# Tuning a nanobody against an ArsR-type helix-turn-helix protein

A tyrosine on one helix offers a binder two things at once: a broad ring to lean on and a hydroxyl for hydrogen bonding. It lies at the heart of this site on an HTH arsR-type domain-containing protein from Actinomycetes, with several arginines and a β-strand nearby. All structures and outcomes here are model predictions, untested by experiment.

Target sequence: MDAARLAQILSALGSEPRLRIIASLETESTHVSELARRLGMSRPLLYQHLNRLEAARLIESGLEQLGESRVRKHYWVAPFQLEITPDHIVRLINQE

Starting nanobody: QVQLVESGGGLVQPGGSLRLSCAASGSISGLIAMGWYRQAPGEQRESVASMFFDGFTNYADSVKGRFTISRDNAKNTVALQMNSLKPEDTAVYYCHALRDGPDYLELYWGQGTQVTVSS

A model of the two together, with the target as the first chain:
Amino acid sequence: MDAARLAQILSALGSEPRLRIIASLETESTHVSELARRLGMSRPLLYQHLNRLEAARLIESGLEQLGESRVRKHYWVAPFQLEITPDHIVRLINQE
Amino acid sequence: QVQLVESGGGLVQPGGSLRLSCAASGSISGLIAMGWYRQAPGEQRESVASMFFDGFTNYADSVKGRFTISRDNAKNTVALQMNSLKPEDTAVYYCHALRDGPDYLELYWGQGTQVTVSS
Repeated sequence: MDAARLAQILSALGSEPRLRIIASLETESTHVSELARRLGMSRPLLYQHLNRLEAARLIESGLEQLGESRVRKHYWVAPFQLEITPDHIVRLINQE
Repeated sequence: QVQLVESGGGLVQPGGSLRLSCAASGSISGLIAMGWYRQAPGEQRESVASMFFDGFTNYADSVKGRFTISRDNAKNTVALQMNSLKPEDTAVYYCHALRDGPDYLELYWGQGTQVTVSS
């Protein structure tokens, strides 16, 4: 892991709504309509957060085909474990 | 029902550029995203670039810095500017669109356009 990757992860996690999304999905993975209902969040806003989390690889998704063009997009939390200390940051910057 | 029409594919030399375009028509109310997938012979279809209509974009790592997705006139068209093309970019490129629904998404595909990068 390098400093750019760490910054990406921290940027994605630095939002209370995104932490709530992660917590909800870790409790029970689900699809967009149910997640919006659980969190009381509009779909457009939820998509923004999910896109940021998925781009950071903190969540993953898969498509379930329901009909000819109809899909359900399921989300789940990707495994991650992170400890942040000043010493760790120094090491990341120096190993460039 | 949404129809997607791609254009702009073709044969190009390594290092060259192409611009793909995709126009959406029909029941376009409720579209939330459009983008591009590609499939090379013997490979699975992979995401190349996507754009949510709030402006969020995402790119495959293999194309970052070389490809740019944008919305063109009337907001029913997206384009993919492909620069610094490599033989590895050879594939059929498919436009796709997502429309939001109450309990599901609707995923639409274009017919595909061939991009070939070769000497």

Residues are numbered sequentially along each chain, without an antibody numbering scheme. The tyrosine is the target's Y47, contacted by the binder's I32 in CDR1, F52 in CDR2 and D100 in CDR3. Further along CDR3, the binder's L105 and L107 pair backbone to backbone with the target's V71 and S69. Every substitution is in the binder, and each mutant is built from and compared with the running best, initially the starting nanobody.

## G101T+L105I+L107I

Could G101T+L105I+L107I give the binder a tighter predicted hold on the target? No, a looser one.

These CDR3 positions all make backbone hydrogen bonds to the target: G101 to R43, L105 to V71 and L107 to S69. The mutant has no reliably modelled pose. Three new β-branched side chains may crowd the loop, but their effects cannot be separated.

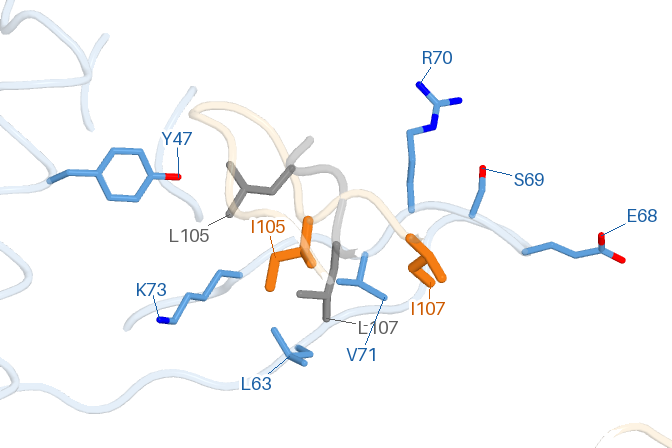
L105I and L107I near the target's S69, V71 and K73, with old side chains gray, new ones orange and target residues blue. Only one of the repeated predictions is pictured each time, with dashes for its possible hydrogen bonds; the text follows the consensus of the predictions, so the two can differ.

## L107F

Is it correct to say that L107F outperforms the running best in predicted binding? No, it underperforms.

Besides its backbone bond, the binder's L107 rests against the target's V71. With phenylalanine the placement becomes uncertain, perhaps because a rigid ring fits poorly where a flexible chain sat.

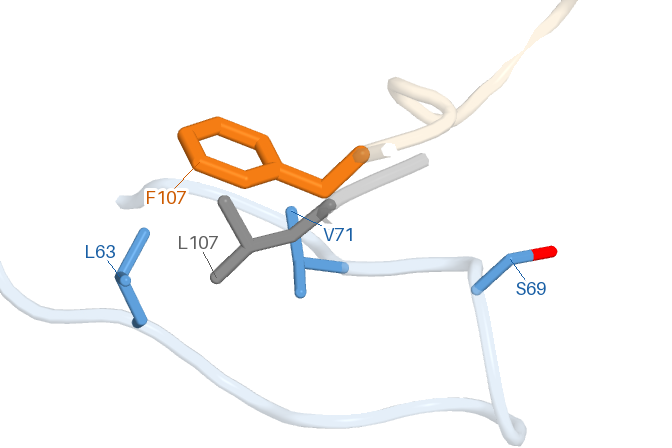
L107F beside the target's L63, S69 and V71.

## Y104E+L105Y+L107I

Would swapping the running best for Y104E+L105Y+L107I improve our hit? No, the model predicts a setback.

The binder's Y104 lies against the target's R70 and hydrogen bonds to it, while both leucines grip the strand. Glutamate might seem a natural partner for arginine, but it gives up the ring, and no dependable pose emerges to show which substitution hurts.

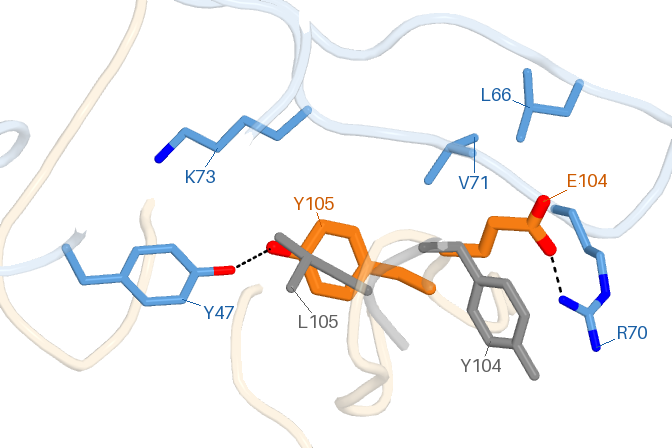
Y104E and L105Y near the target's R70, V71 and K73.

## N58Q+Y104R

If we introduce N58Q+Y104R, should we expect the binder to improve? No, expect a decline.

N58, in CDR2, only grazes the target's A55, whereas Y104R puts a positive charge where the ring met the target's R70. Repulsion is plausible, though the pose is unresolved and neither change is tried alone.

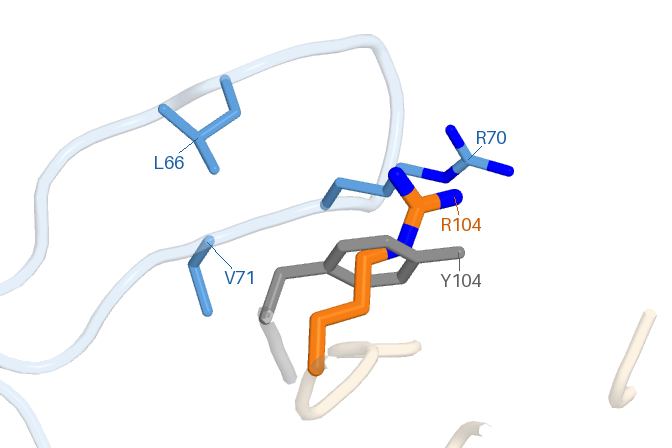
Y104R laid onto the earlier design's pose, near the target's L66, R70 and V71.

## F52L

Could F52L tighten the predicted hold? No, it loosens it.

The binder's F52 presses against the target's Y47 and N51. Leucine remains hydrophobic but is smaller and lacks a flat face, and the model can no longer place the binder with confidence. This patch appears to need more than hydrophobicity.

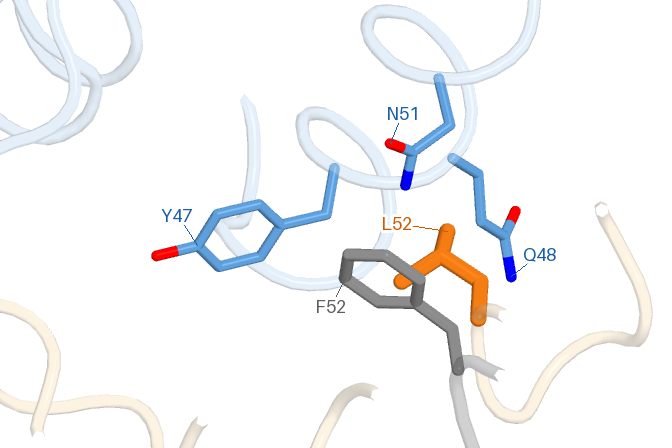
F52L beside the target's Y47, Q48 and N51.

## G101R

Does G101R outperform the running best in predicted binding? Yes, by a wide margin, and it becomes the running best.

The contacts do not explain the gain. The binder's G101 and P102 both lose their backbone hydrogen bonds to the target's R43, and the new arginine merely brushes the target's S33 and R43. The binder's F56 does gain contact with the target's A55. Replacing glycine may restrict CDR3 to a useful shape, but that is conjecture.

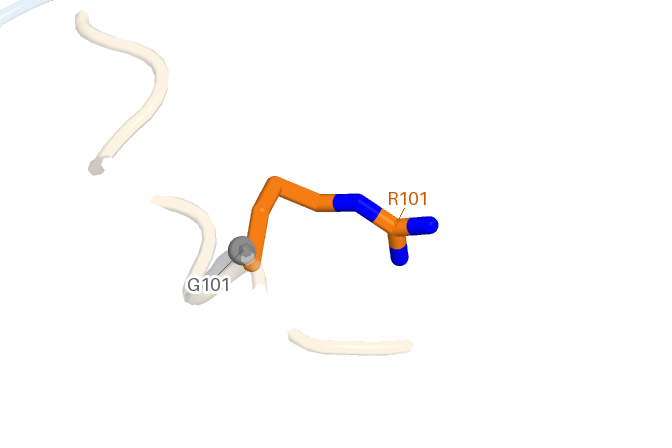
G101R, with no target residue close enough to be drawn.

## F56Y

Would swapping in F56Y improve our hit? No, it is predicted to be a lateral change, so F56 stays.

Either ring at this CDR2 position lies against the target's N51 and A55. The added hydroxyl finds no evident partner.

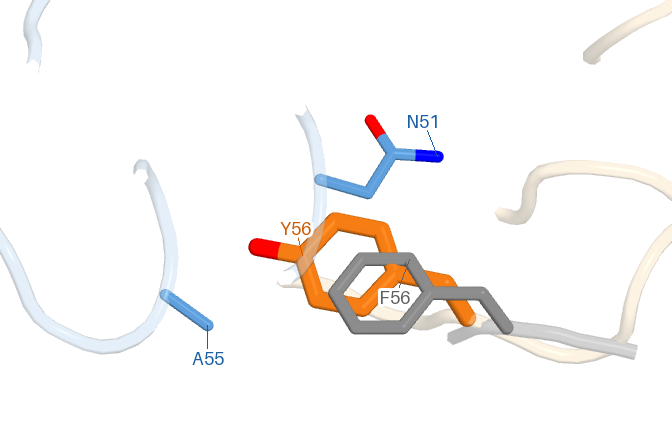
F56Y beside the target's N51 and A55.

## F52W

If we introduce F52W, should we expect the binder to improve? Yes, an improvement is expected, and W52 is carried forward.

Tryptophan meets the same target residues as phenylalanine, Y47 and N51, while the binder's D100 loses some packing against the target's R43. The larger ring probably covers the patch more fully, which fits the decline with the smaller leucine.

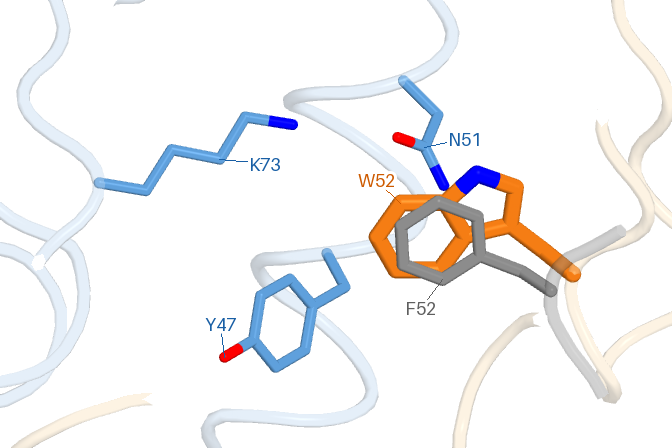
F52W beside the target's Y47, N51 and K73.

## W52Y+Y108L

Could W52Y+Y108L give a tighter predicted hold? No, a much looser one.

The binder's Y52 still touches the target's N51 and gains a hydrogen bond to K73, but it leaves Y47. In CDR3, Y108L gives up contact with the target's S69, while the binder's D100 regains its packing on the target's R43. Either substitution could be responsible, and the new contacts evidently do not compensate.

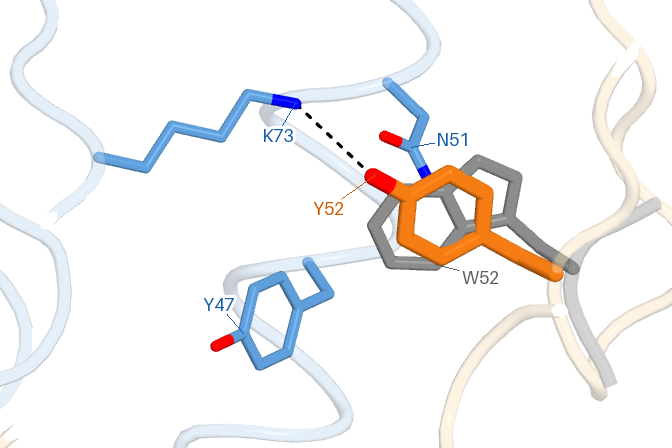
W52Y near the target's Y47, N51 and K73.

## F56Y alongside W52

With W52 in place, does F56Y outperform the running best? No, predicted binding is on par, and F56 again stays.

Phenylalanine here contacts the target's N51, and tyrosine reaches A55 as well. That extra reach makes no clear difference.

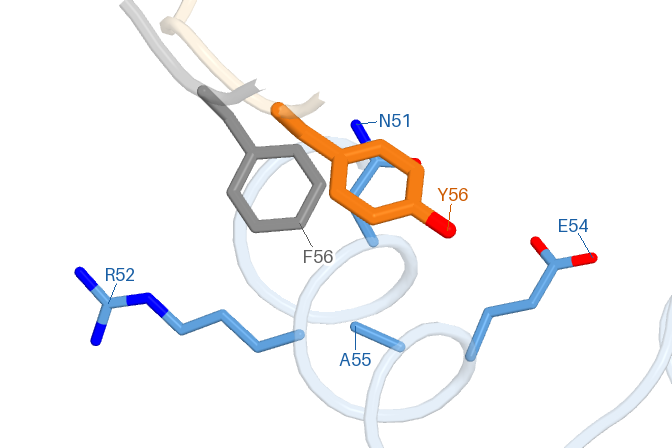
F56Y near the target's N51, R52, E54 and A55.

## L105K

Would swapping in L105K improve our hit? No, a major setback is predicted.

The binder's L105 pairs with the backbone of the target's V71 and lies against the target's K73. Lysine brings a like charge to that spot and removes a compact hydrophobic group. Either could account for the loss of a dependable pose.

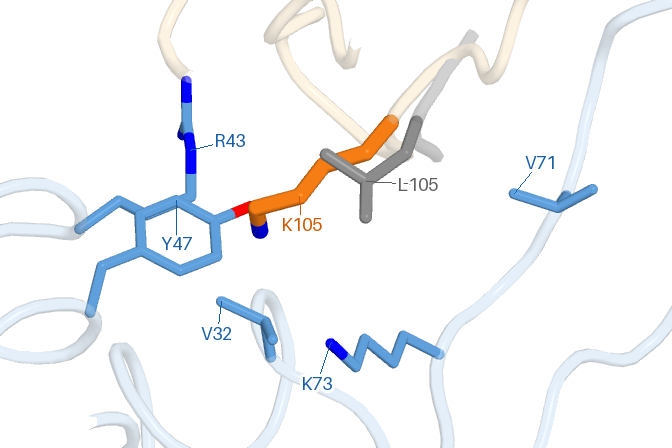
L105K laid onto the earlier design's pose, near the target's Y47, V71 and K73.

## A33L+R101T

If we introduce A33L+R101T, should we expect the binder to improve? No, expect no meaningful change, so neither is kept.

Position 33 in CDR1 makes no lasting target contact with either side chain. The binder's T101 skims the target's S33 and R43 just as arginine did, and the binder's F53 gains contact with the target's P44 and Y47. A positive charge at 101 therefore seems dispensable, at least alongside A33L.

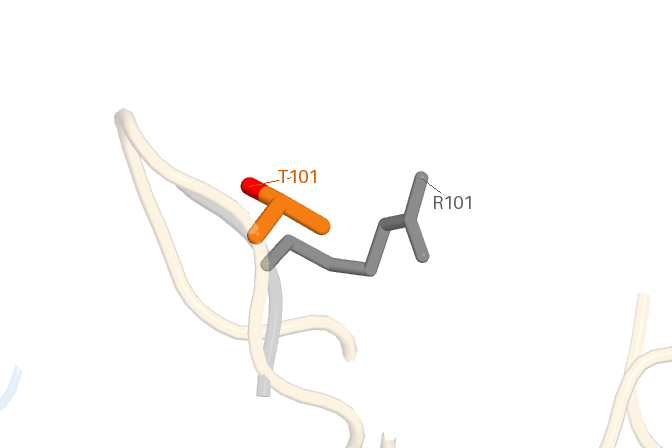
R101T, with no target residue near enough to be drawn.

## Y104F+L107Q

Could Y104F+L107Q tighten the predicted hold? Yes, and both substitutions join the running best.

By now the binder's Y104 only packs against the target's R70, and phenylalanine does the same without the hydroxyl. Q107 keeps leucine's backbone bond to the target's S69 and its contact with V71, and the binder's F53 settles on the target's P44. Both replacements preserve existing roles, but the contacts do not reveal which brings the gain.

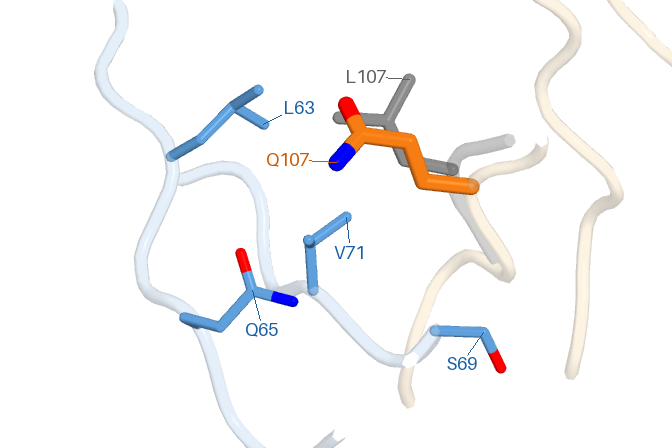
L107Q among the target's L63, Q65, S69 and V71.

## F56A+P102E+D103G

Does F56A+P102E+D103G outperform the running best in predicted binding? No, it falls far short.

The binder's A56 hardly reaches the target's N51. In CDR3, E102 loses proline's backbone bond to the target's S33 and only grazes R43, while G103 bonds to S33 instead of R72. New contacts with the target's Q65, V71 and K73 do not make up the difference. Losing a ring and loosening the loop may both contribute.

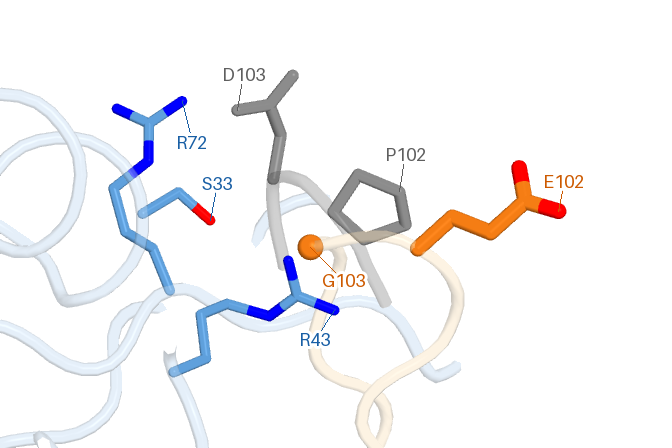
P102E and D103G near the target's S33, R43 and R72.

## D100G

Would swapping in D100G improve our hit? No, the prediction is a setback.

The binder's D100 forms a salt bridge with the target's R43, hydrogen bonds to Y47 and packs against both. Glycine does none of this, and the pose shifts. The binder's I32 leaves the target's Y47, and its W52 leaves Y47 and N51, although CDR2 finds new contacts with the target's N51, E54 and K73. The aspartate appears to hold the surrounding interface in register.

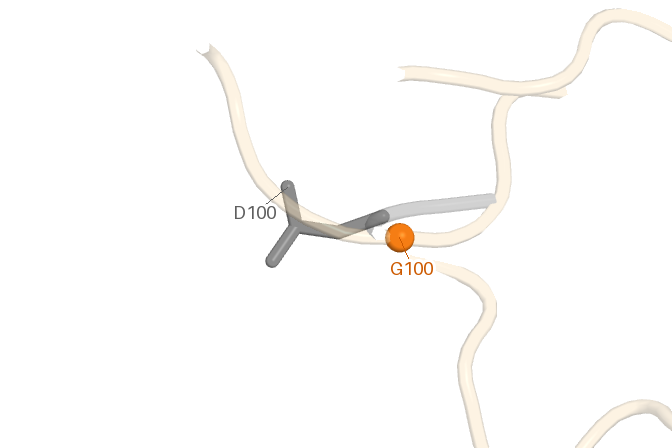
D100G, with the old binder laid onto the new pose and no target residue close enough to be drawn.

## F53Y+F56V

If we introduce F53Y+F56V, should we expect the binder to improve? No, a decline is expected.

In CDR2, Y53 trades packing on the target's P44 for a hydrogen bond to its backbone, and V56 still touches the target's N51 with a smaller side chain. The binder's W52 gains contact with the target's K73, but its K64 comes near the target's like-charged R57. Reduced ring packing or repulsion could explain the result.

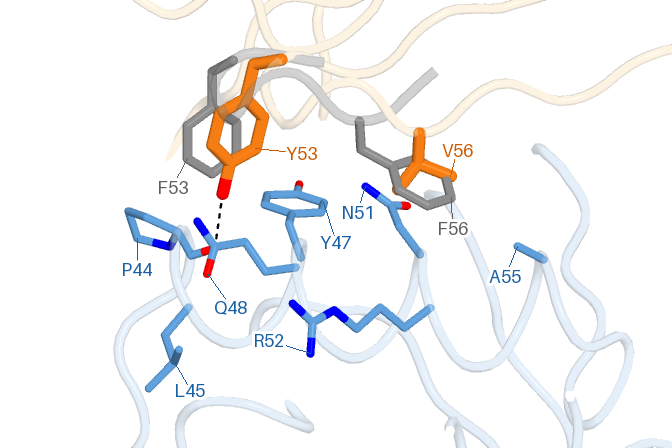
F53Y and F56V near the target's P44, Y47, Q48 and N51.

## D54E+F56Q+Q107M

Could D54E+F56Q+Q107M give a tighter predicted hold? No, a far looser one.

The binder's M107 keeps its strand contacts, but CDR2 rearranges. Position 54 exchanges packing on the target's Q48 for a backbone bond to N51, and Q56 scarcely touches the target's A55. The binder's W52 trades the target's Y47 and N51 for K73, and its F53 leaves the target's P44. This points to lost helix packing, without singling out a substitution.

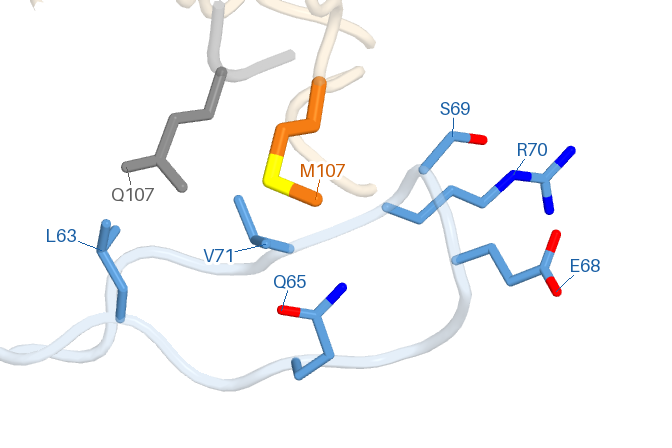
Q107M near the target's Q65, S69, R70 and V71.

## F56S+D100Q

Does F56S+D100Q outperform the running best in predicted binding? No, it underperforms.

The binder's S56 hydrogen bonds to the target's N51 in place of ring packing. Q100 still touches the target's R43 and bonds to Y47, but being neutral it cannot form the salt bridge. The binder's P102 also loses its bond to the target's S33, while its D61 and K64 bring both attraction and repulsion near the target's R57. The missing ring and missing charge are both plausible causes.

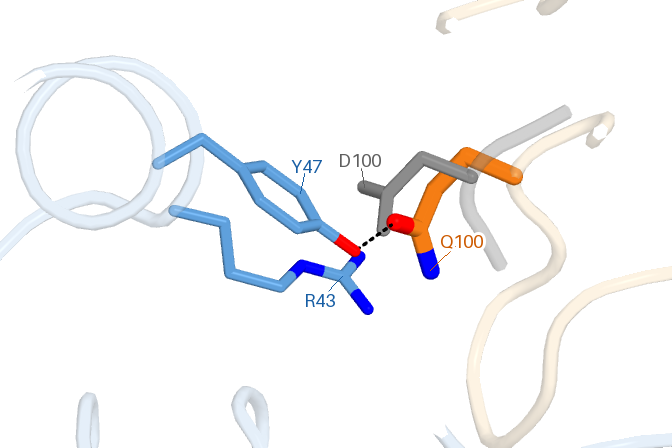
D100Q beside the target's R43 and Y47.

## I32V+F56Y+E106D

Would swapping in I32V+F56Y+E106D improve our hit? Yes, an improvement is predicted, and all three are kept.

The binder's V32 stays on the target's Y47, and Y56 now spans the target's N51, E54 and A55. In CDR3, D106 lightly touches the target's R70 as well as S69. The binder's D54 gains packing and a hydrogen bond with the target's N51, and its W52 reaches the target's K73. Since F56Y alone made no clear difference in earlier backgrounds, the credit belongs to the combination.

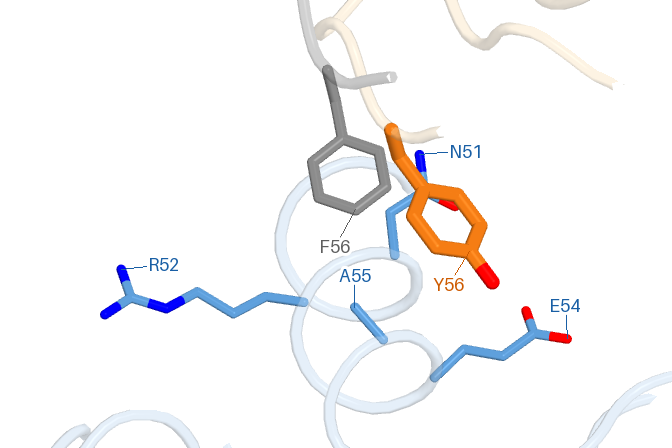
F56Y against the target's N51, E54 and A55.

## What this target wants from a binder

The best design overall carries I32V+F52W+F56Y+G101R+Y104F+E106D+L107Q. It is predicted to bind far better than the start, with a confidently modelled interface.

Final sequence: QVQLVESGGGLVQPGGSLRLSCAASGSISGLVAMGWYRQAPGEQRESVASMWFDGYTNYADSVKGRFTISRDNAKNTVALQMNSLKPEDTAVYYCHALRDRPDFLDQYWGQGTQVTVSS

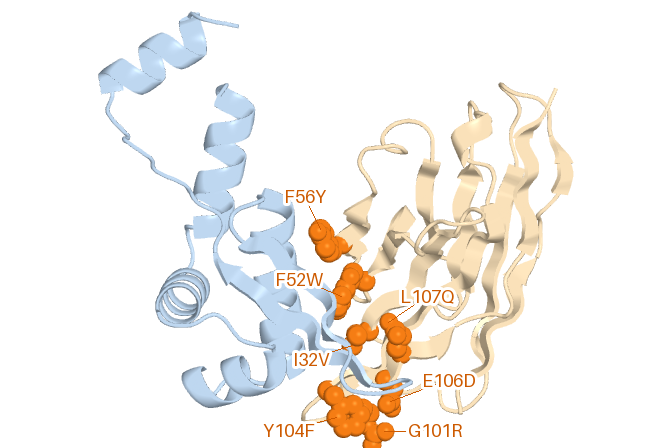
The whole final complex, with the target pale blue, the binder pale orange and side chains that differ from the start as orange spheres.

On the target's helix from P44 to A55, the predictions favor aromatic side chains. Tryptophan does best at binder position 52, covering the target's Y47, N51 and K73. The binder's F53 lies over the target's P44, Y47 and Q48, and position 56 accepts phenylalanine or tyrosine. The binder's V32 adds hydrophobic contact with the target's Y47, and its D54 hydrogen bonds to the target's N51.

In CDR3, they favor aspartate at 100, which links the target's R43 and Y47. The binder's P102 bonds to the target's S33, and its D103 meets the target's R37 and R72. Arginine is preferred to glycine at 101 despite little direct contact, and threonine may also serve.

Along the target's strand, they favor a binder ring at 104 against R70, leucine at 105 against V71 and an unbranched side chain such as glutamine at 107, with the backbone pairing intact.

The predictions argue against lysine at 105, phenylalanine at 107, leucine at 52 and removing the side chain at 100. Mutants that put a charge at 104 or drop the ring at 56 also fare worse, though always with other changes present. Trading ring packing for a new hydrogen bond is not favored in any mutant that does so.